Client: The target is an ABM domain-containing protein from Larkinella: MYARTLEGGLRAEAHSDATTYFRLSIGPALRQQPGFLHGQLLANSVTNQCLLLTVWETQADRQAADASRSLQTLLGHLQHYCSQPLVSTDYQLNAQVS

The starting minibinder is: MSEEEIYERRARRVEQQAKWLVAMLKYWAKEFPDDFDIAMLPAEDFGVSEEDIKKLYEIHERLKKGEKPEKFFKEIEEIIKRWAERKLRELQ

Computed backbone of the complex, before any changes:
Amino acid sequence: MYARTLEGGLRAEAHSDATTYFRLSIGPALRQQPGFLHGQLLANSVTNQCLLLTVWETQADRQAADASRSLQTLLGHLQHYCSQPLVSTDYQLNAQVS
Amino acid sequence: MSEEEIYERRARRVEQQAKWLVAMLKYWAKEFPDDFDIAMLPAEDFGVSEEDIKKLYEIHERLKKGEKPEKFFKEIEEIIKRWAERKLRELQ
């Protein structure tokens, strides 16, 4: 399994709106992607730091999502709620407990 | 999986996609009227007809002029319904 994170900071007043945007735009678009497993939007209410975690079945599935114009444009619009640029990082998911 | 179970799974996916497209287009019409064309990208990807994509562009222009988004909700529903009905027929 593979993961991609988007990390940044939300504007202090934008937490609720960013959450609604994720639920109505990003979440459903992720669900349409082949090999998508699950995703989470995390935020720290004190620091406003945020993390969008996405988990994928294979590296190829995670990489193929980069070619989805609709997904990438919707992800890019998350920046509207941010005070800092979102930075992406790729990971191999080595272990998970559920 | 039986042929009936495969059809039902695929039909349910089309119906879920239609519900998502309607909800997202209505949401963007309300929250981001100037950027409504971003929400049209999934409709293009799923193969909404060129005629109906043109209607969505016309809605976008009227939203940018400040027309109220609720005015367009029925038309948005009809556009996506036409797409979904075509996709369901293709499954049979």

Consultant: All structures and binding outcomes here are computational predictions, and none has been measured.

Client: Round one mutates the binder with F32S, L41H and D45L. What happens?

Consultant: This is a far poorer predicted binder, with no reliable pose. Originally, loop residue F32 lies against target H77 and H80, while on helix 2, L41 touches target S70 and T73 and D45 hydrogen-bonds to S70. Blame can't be divided among them.

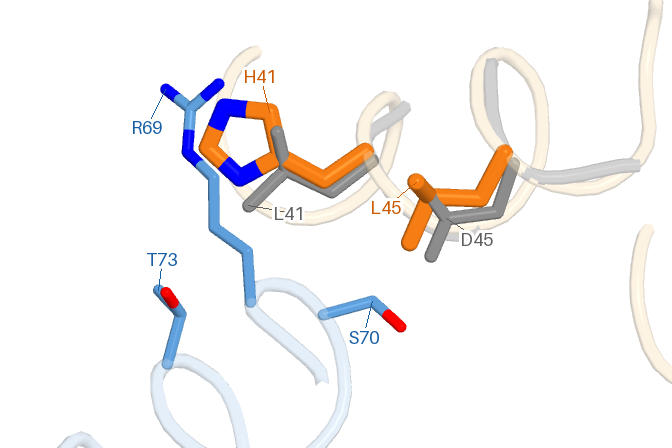
L41H and D45L overlaid on the earlier pose near target R69, S70 and T73, with old side chains gray, new ones orange and target residues blue. Dashes in these pictures mark polar contacts in a single prediction; the discussion ignores those that don't recur across predictions.

Client: What about F32T alone?

Consultant: By the score, it is far inferior. Threonine makes no lasting contact, and binder W20, Y27 and W28 lose some packing too. The large ring may steady its neighbors.

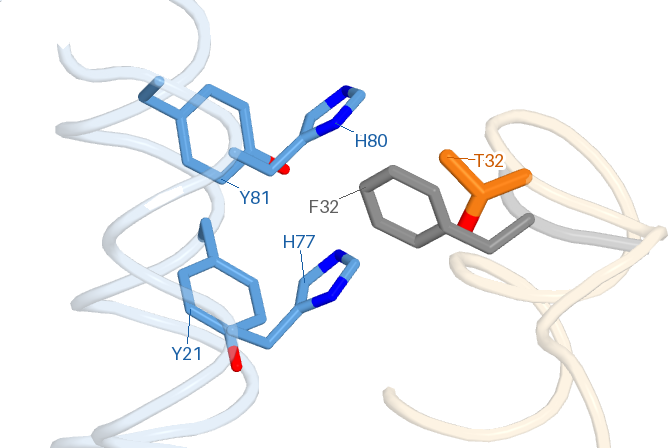
F32T with target Y21, H77, H80 and Y81.

Client: And W20D, in helix 1?

Consultant: That gives a better predicted binder, now the best design so far. Tryptophan covered target P28, A29 and Q32 and hydrogen-bonded to the L24 backbone. Aspartate keeps P28 and forms a salt bridge with target R31. Pairing opposite charges apparently outweighs the lost contacts, including binder F32's with target H80.

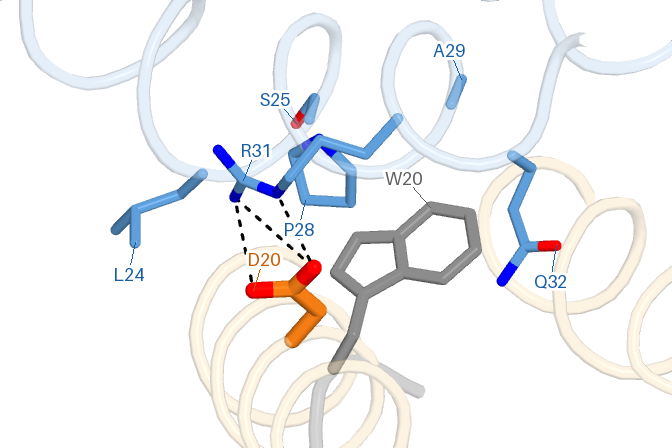
W20D with target L24, S25, P28, A29, R31 and Q32.

Client: Building on that, R13N, L41P and D45S?

Consultant: The variant is far inferior by the score, and its placement is uncertain. R13, in helix 1, only grazed target R31 and Q32, but the other mutations alter both grips on target S70. Proline may also disrupt helix 2.

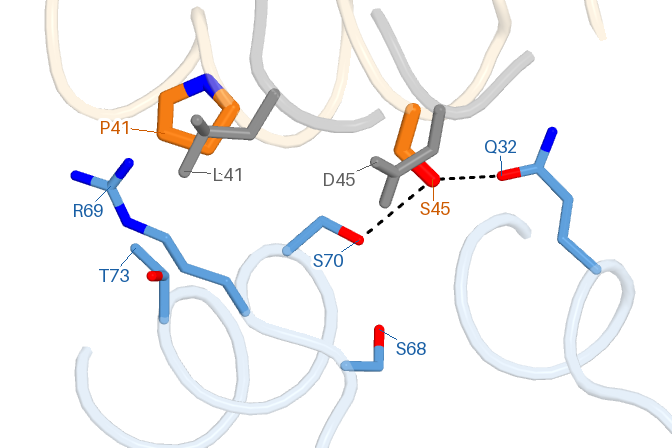
L41P and D45S with target Q32, S68, R69, S70 and T73.

Client: How does Y27F fare in helix 1?

Consultant: Predicted binding is poorer. Either ring rests on target T20, Y21 and L24, and binder F32 even regains target H80. The missing hydroxyl seems to matter, though the contacts don't show why.

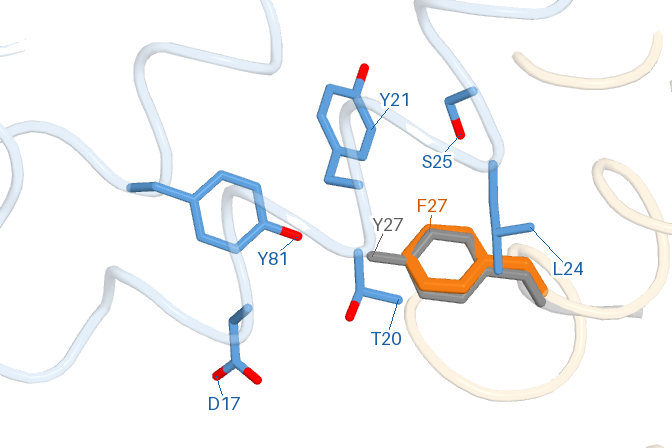
Y27F with target D17, T20, Y21, L24, S25 and Y81.

Client: And adding a hydroxyl, with F32Y?

Consultant: A much poorer predicted binder results. In the best design so far, F32 leans on target Y21; tyrosine instead hydrogen-bonds to target Y81. That bond seems a poor substitute for nonpolar packing.

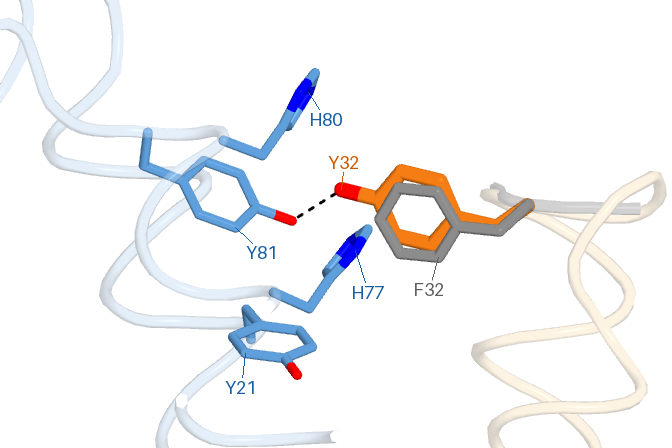
F32Y with target Y21, H77, H80 and Y81.

Client: Next, D20W, D34K and P42A?

Consultant: Together they are far inferior by the score. Tryptophan touches target P28 and R31 but can't form the salt bridge, a plausible cause. Loop position 34 has no stable contact either way, alanine in helix 2 loosens contact with target S70, and binder F32 loses target Y21.

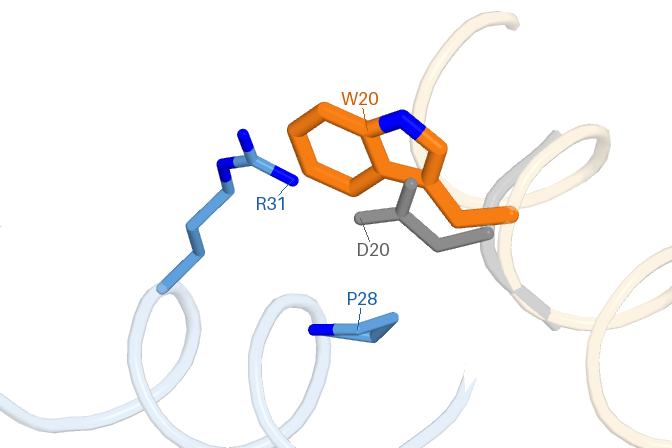
D20W with target P28 and R31.

Client: What do A23I, W28T and F32Y do?

Consultant: They make a far poorer predicted binder, without a dependable pose. In helix 1, A23 only brushed target L24, but W28 packed against target Y21, L74 and H77 and hydrogen-bonded to S25. Threonine can hardly span that surface, although F32Y was already costly alone.

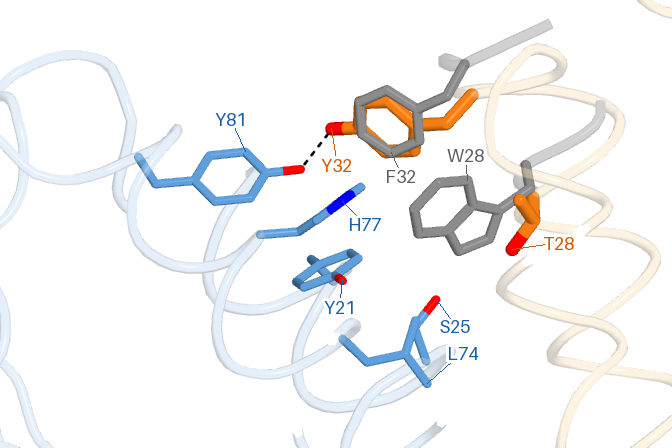
W28T and F32Y with target Y21, S25, L74, H77 and Y81.

Client: Suppose the ring at 27 grows, with Y27W?

Consultant: The score rates it far inferior. Tryptophan still meets target T20, Y21 and L24, but binder F32 comes off target Y21. Perhaps the extra bulk disturbs that neighboring fit.

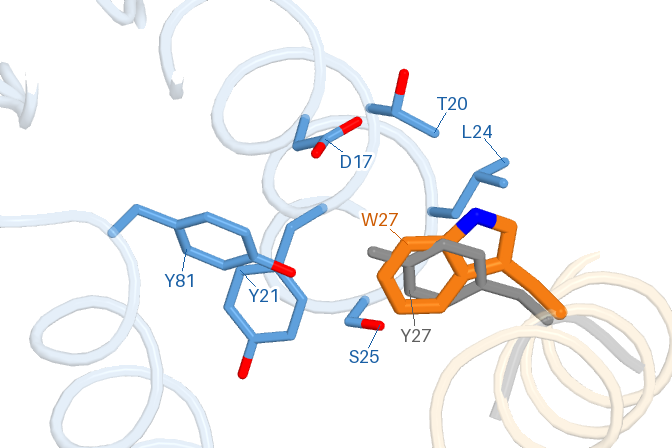
Y27W with target D17, T20, Y21, L24, S25 and Y81.

Client: And M24V, also in helix 1?

Consultant: Predicted binding is much poorer, and no convincing pose emerges. Methionine lay against target L24 and S25. Valine is also nonpolar, but shorter and branched near the backbone, so it probably lacks the reach.

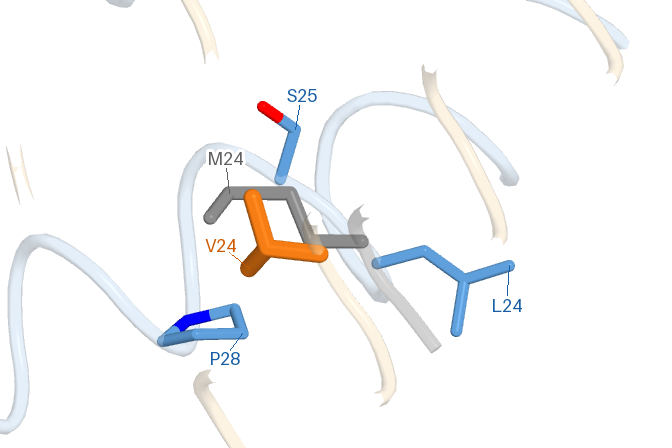
M24V with target L24, S25 and P28.

Client: How about K26A, W28F and I38L?

Consultant: That set is far inferior by the score. Position 26, in helix 1, has no persistent contact before or after. Phenylalanine at 28 touches target Y21 and S25 but gives up L74, H77 and the hydrogen bond, which needs a donor like tryptophan's ring NH. In helix 2, leucine keeps target H77 but drops T73, and binder F32 loses target Y21. Any of these losses could contribute.

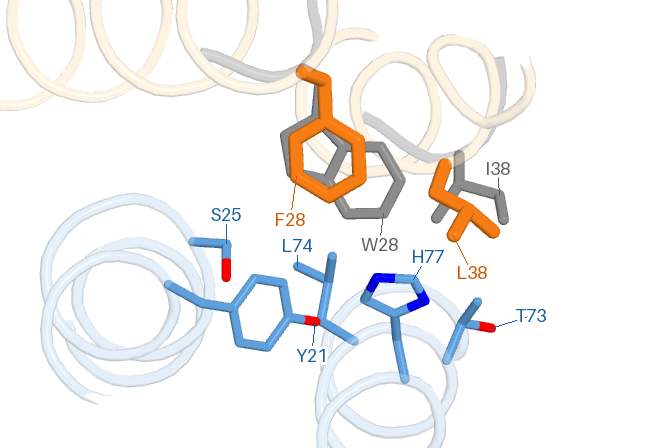
W28F and I38L with target Y21, S25, T73, L74 and H77.

Client: What does P42A do by itself?

Consultant: It is superior by the score and becomes the best design so far. Alanine scarcely reaches target S70, where proline packed, but binder L41 gains target R69. Alanine favors helices and may let helix 2 settle better. The earlier triple's loss therefore probably came from D20W or D34K.

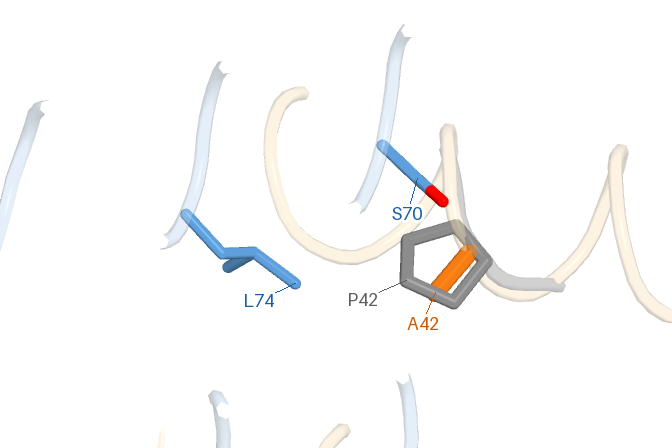
P42A with target S70 and L74.

Client: From there, D20E, W28S and F46D?

Consultant: They yield a far poorer predicted binder that can't be placed with confidence. Glutamate keeps the charge that paired with target R31, but is longer. Serine removes the ring on target Y21 and L74, and aspartate puts a charge where F46, in helix 2, touched target Q32. Their effects can't be separated.

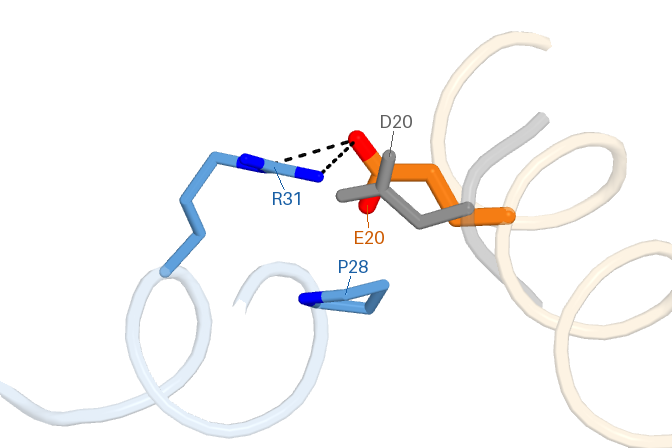
D20E with target P28 and R31.

Client: And Y27I?

Consultant: By the score, far inferior. Isoleucine holds target L24 but loses T20 and Y21, suggesting that this patch needs a ring's broad face.

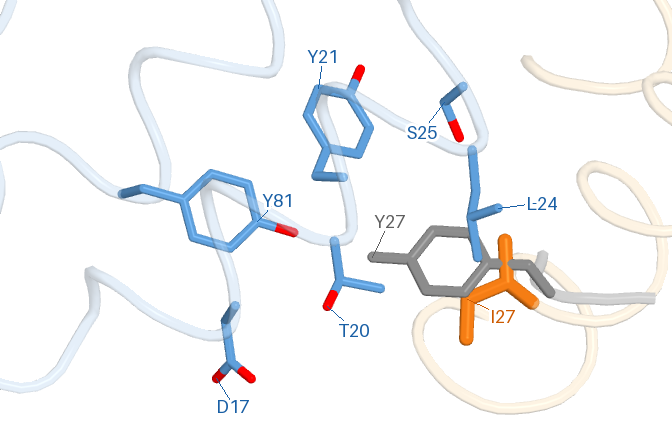
Y27I with target D17, T20, Y21, L24, S25 and Y81.

Client: What comes of R13Q, A23L and F46L?

Consultant: The combination is a better predicted binder and takes over as the best design so far. Glutamine gives up arginine's faint contact with target R31 and Q32, position 23 still only skims target L24, and L46 meets target Q32 as phenylalanine did. The contacts don't explain the gain, and no single mutation can take credit.

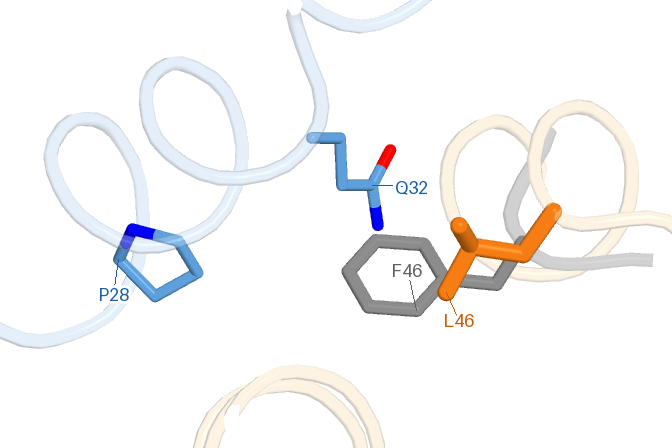
F46L with target P28 and Q32.

Client: Then A42H?

Consultant: It comes out inferior by the score. Histidine packs against target A29 and Q32, beyond alanine's light touch on Q32 and S70, and binder Q17 gains packing and a hydrogen bond with target Q32. However, binder I38 loses target H77, and binder D45 its bond to the target S70 backbone. The bulk may shift helix 2.

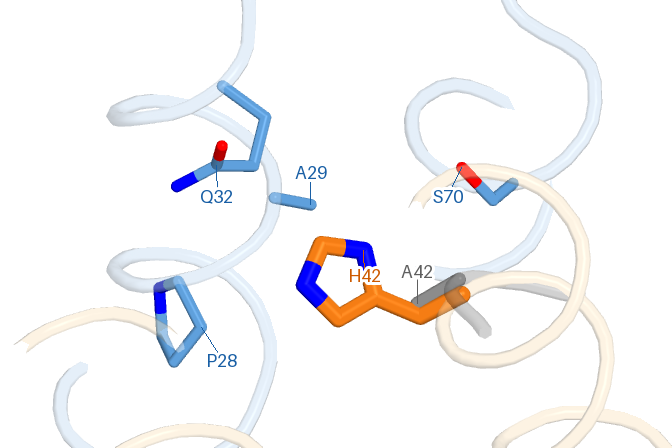
A42H with target P28, A29, Q32 and S70.

Client: What about M24S?

Consultant: That is a much poorer predicted binder. Methionine now packs against target S25, P28 and L74, and serine trades all this for a hydrogen bond to the target L24 backbone. As with valine, a short side chain seems unable to fill the space.

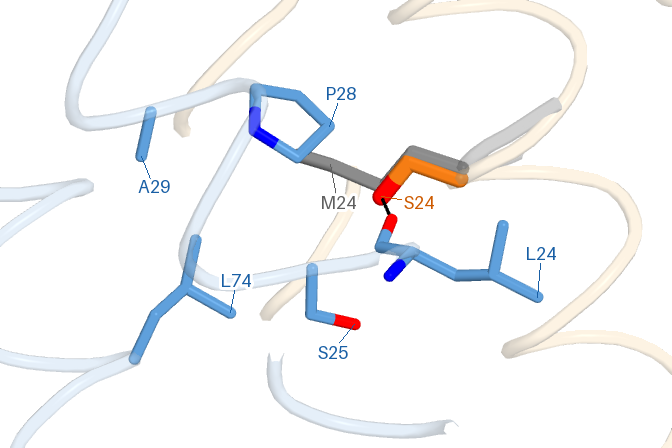
M24S with target L24, S25, P28, A29 and L74.

Client: And F32L, L41S and A42V?

Consultant: The result is far inferior by the score, with no trustworthy pose. It removes the ring on target Y21, shortens the leucine spanning target R69, S70 and T73, and adds branching at 42. Each could be responsible.

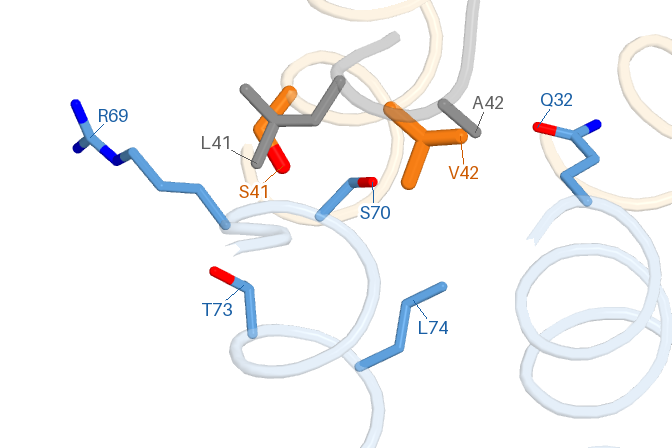
L41S and A42V with target Q32, R69, S70, T73 and L74.

Client: Which design is best overall?

Consultant: The one carrying R13Q, W20D, A23L, P42A and F46L. It is a far better predicted binder than the start, with a confidently modelled interface: MSEEEIYERRARQVEQQAKDLVLMLKYWAKEFPDDFDIAMLAAEDLGVSEEDIKKLYEIHERLKKGEKPEKFFKEIEEIIKRWAERKLRELQ

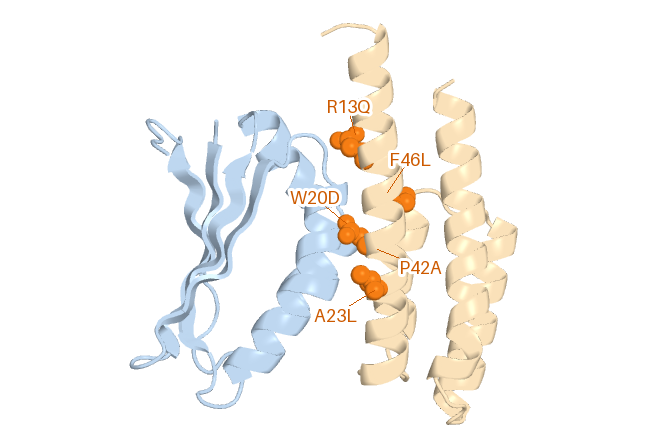
The final complex, with the target pale blue, the binder pale orange and side chains that differ from the start as orange spheres.

Client: What does this target want from a binder?

Consultant: On helix 1, the predictions favor aspartate at 20 to pair with target R31, a long nonpolar methionine at 24 against target S25, P28 and L74, and tyrosine at 27 over target T20, Y21 and L24. They also favor tryptophan at 28, which packs on target Y21 and L74 and bonds to S25, although it was only changed alongside other residues. In the loop, phenylalanine at 32 suits target Y21.

On helix 2, they favor a small alanine at 42. Nonpolar I38, L41 and L46 meet target H77, the R69, S70 and T73 patch, and Q32 respectively, while D45 hydrogen-bonds to target S70; none of these was varied alone.

The predictions argue against shortening 24, replacing the rings at 27 and 32 even with close relatives, and adding bulk at 42. A new hydrogen bond does not make up for lost packing at 24 or 32.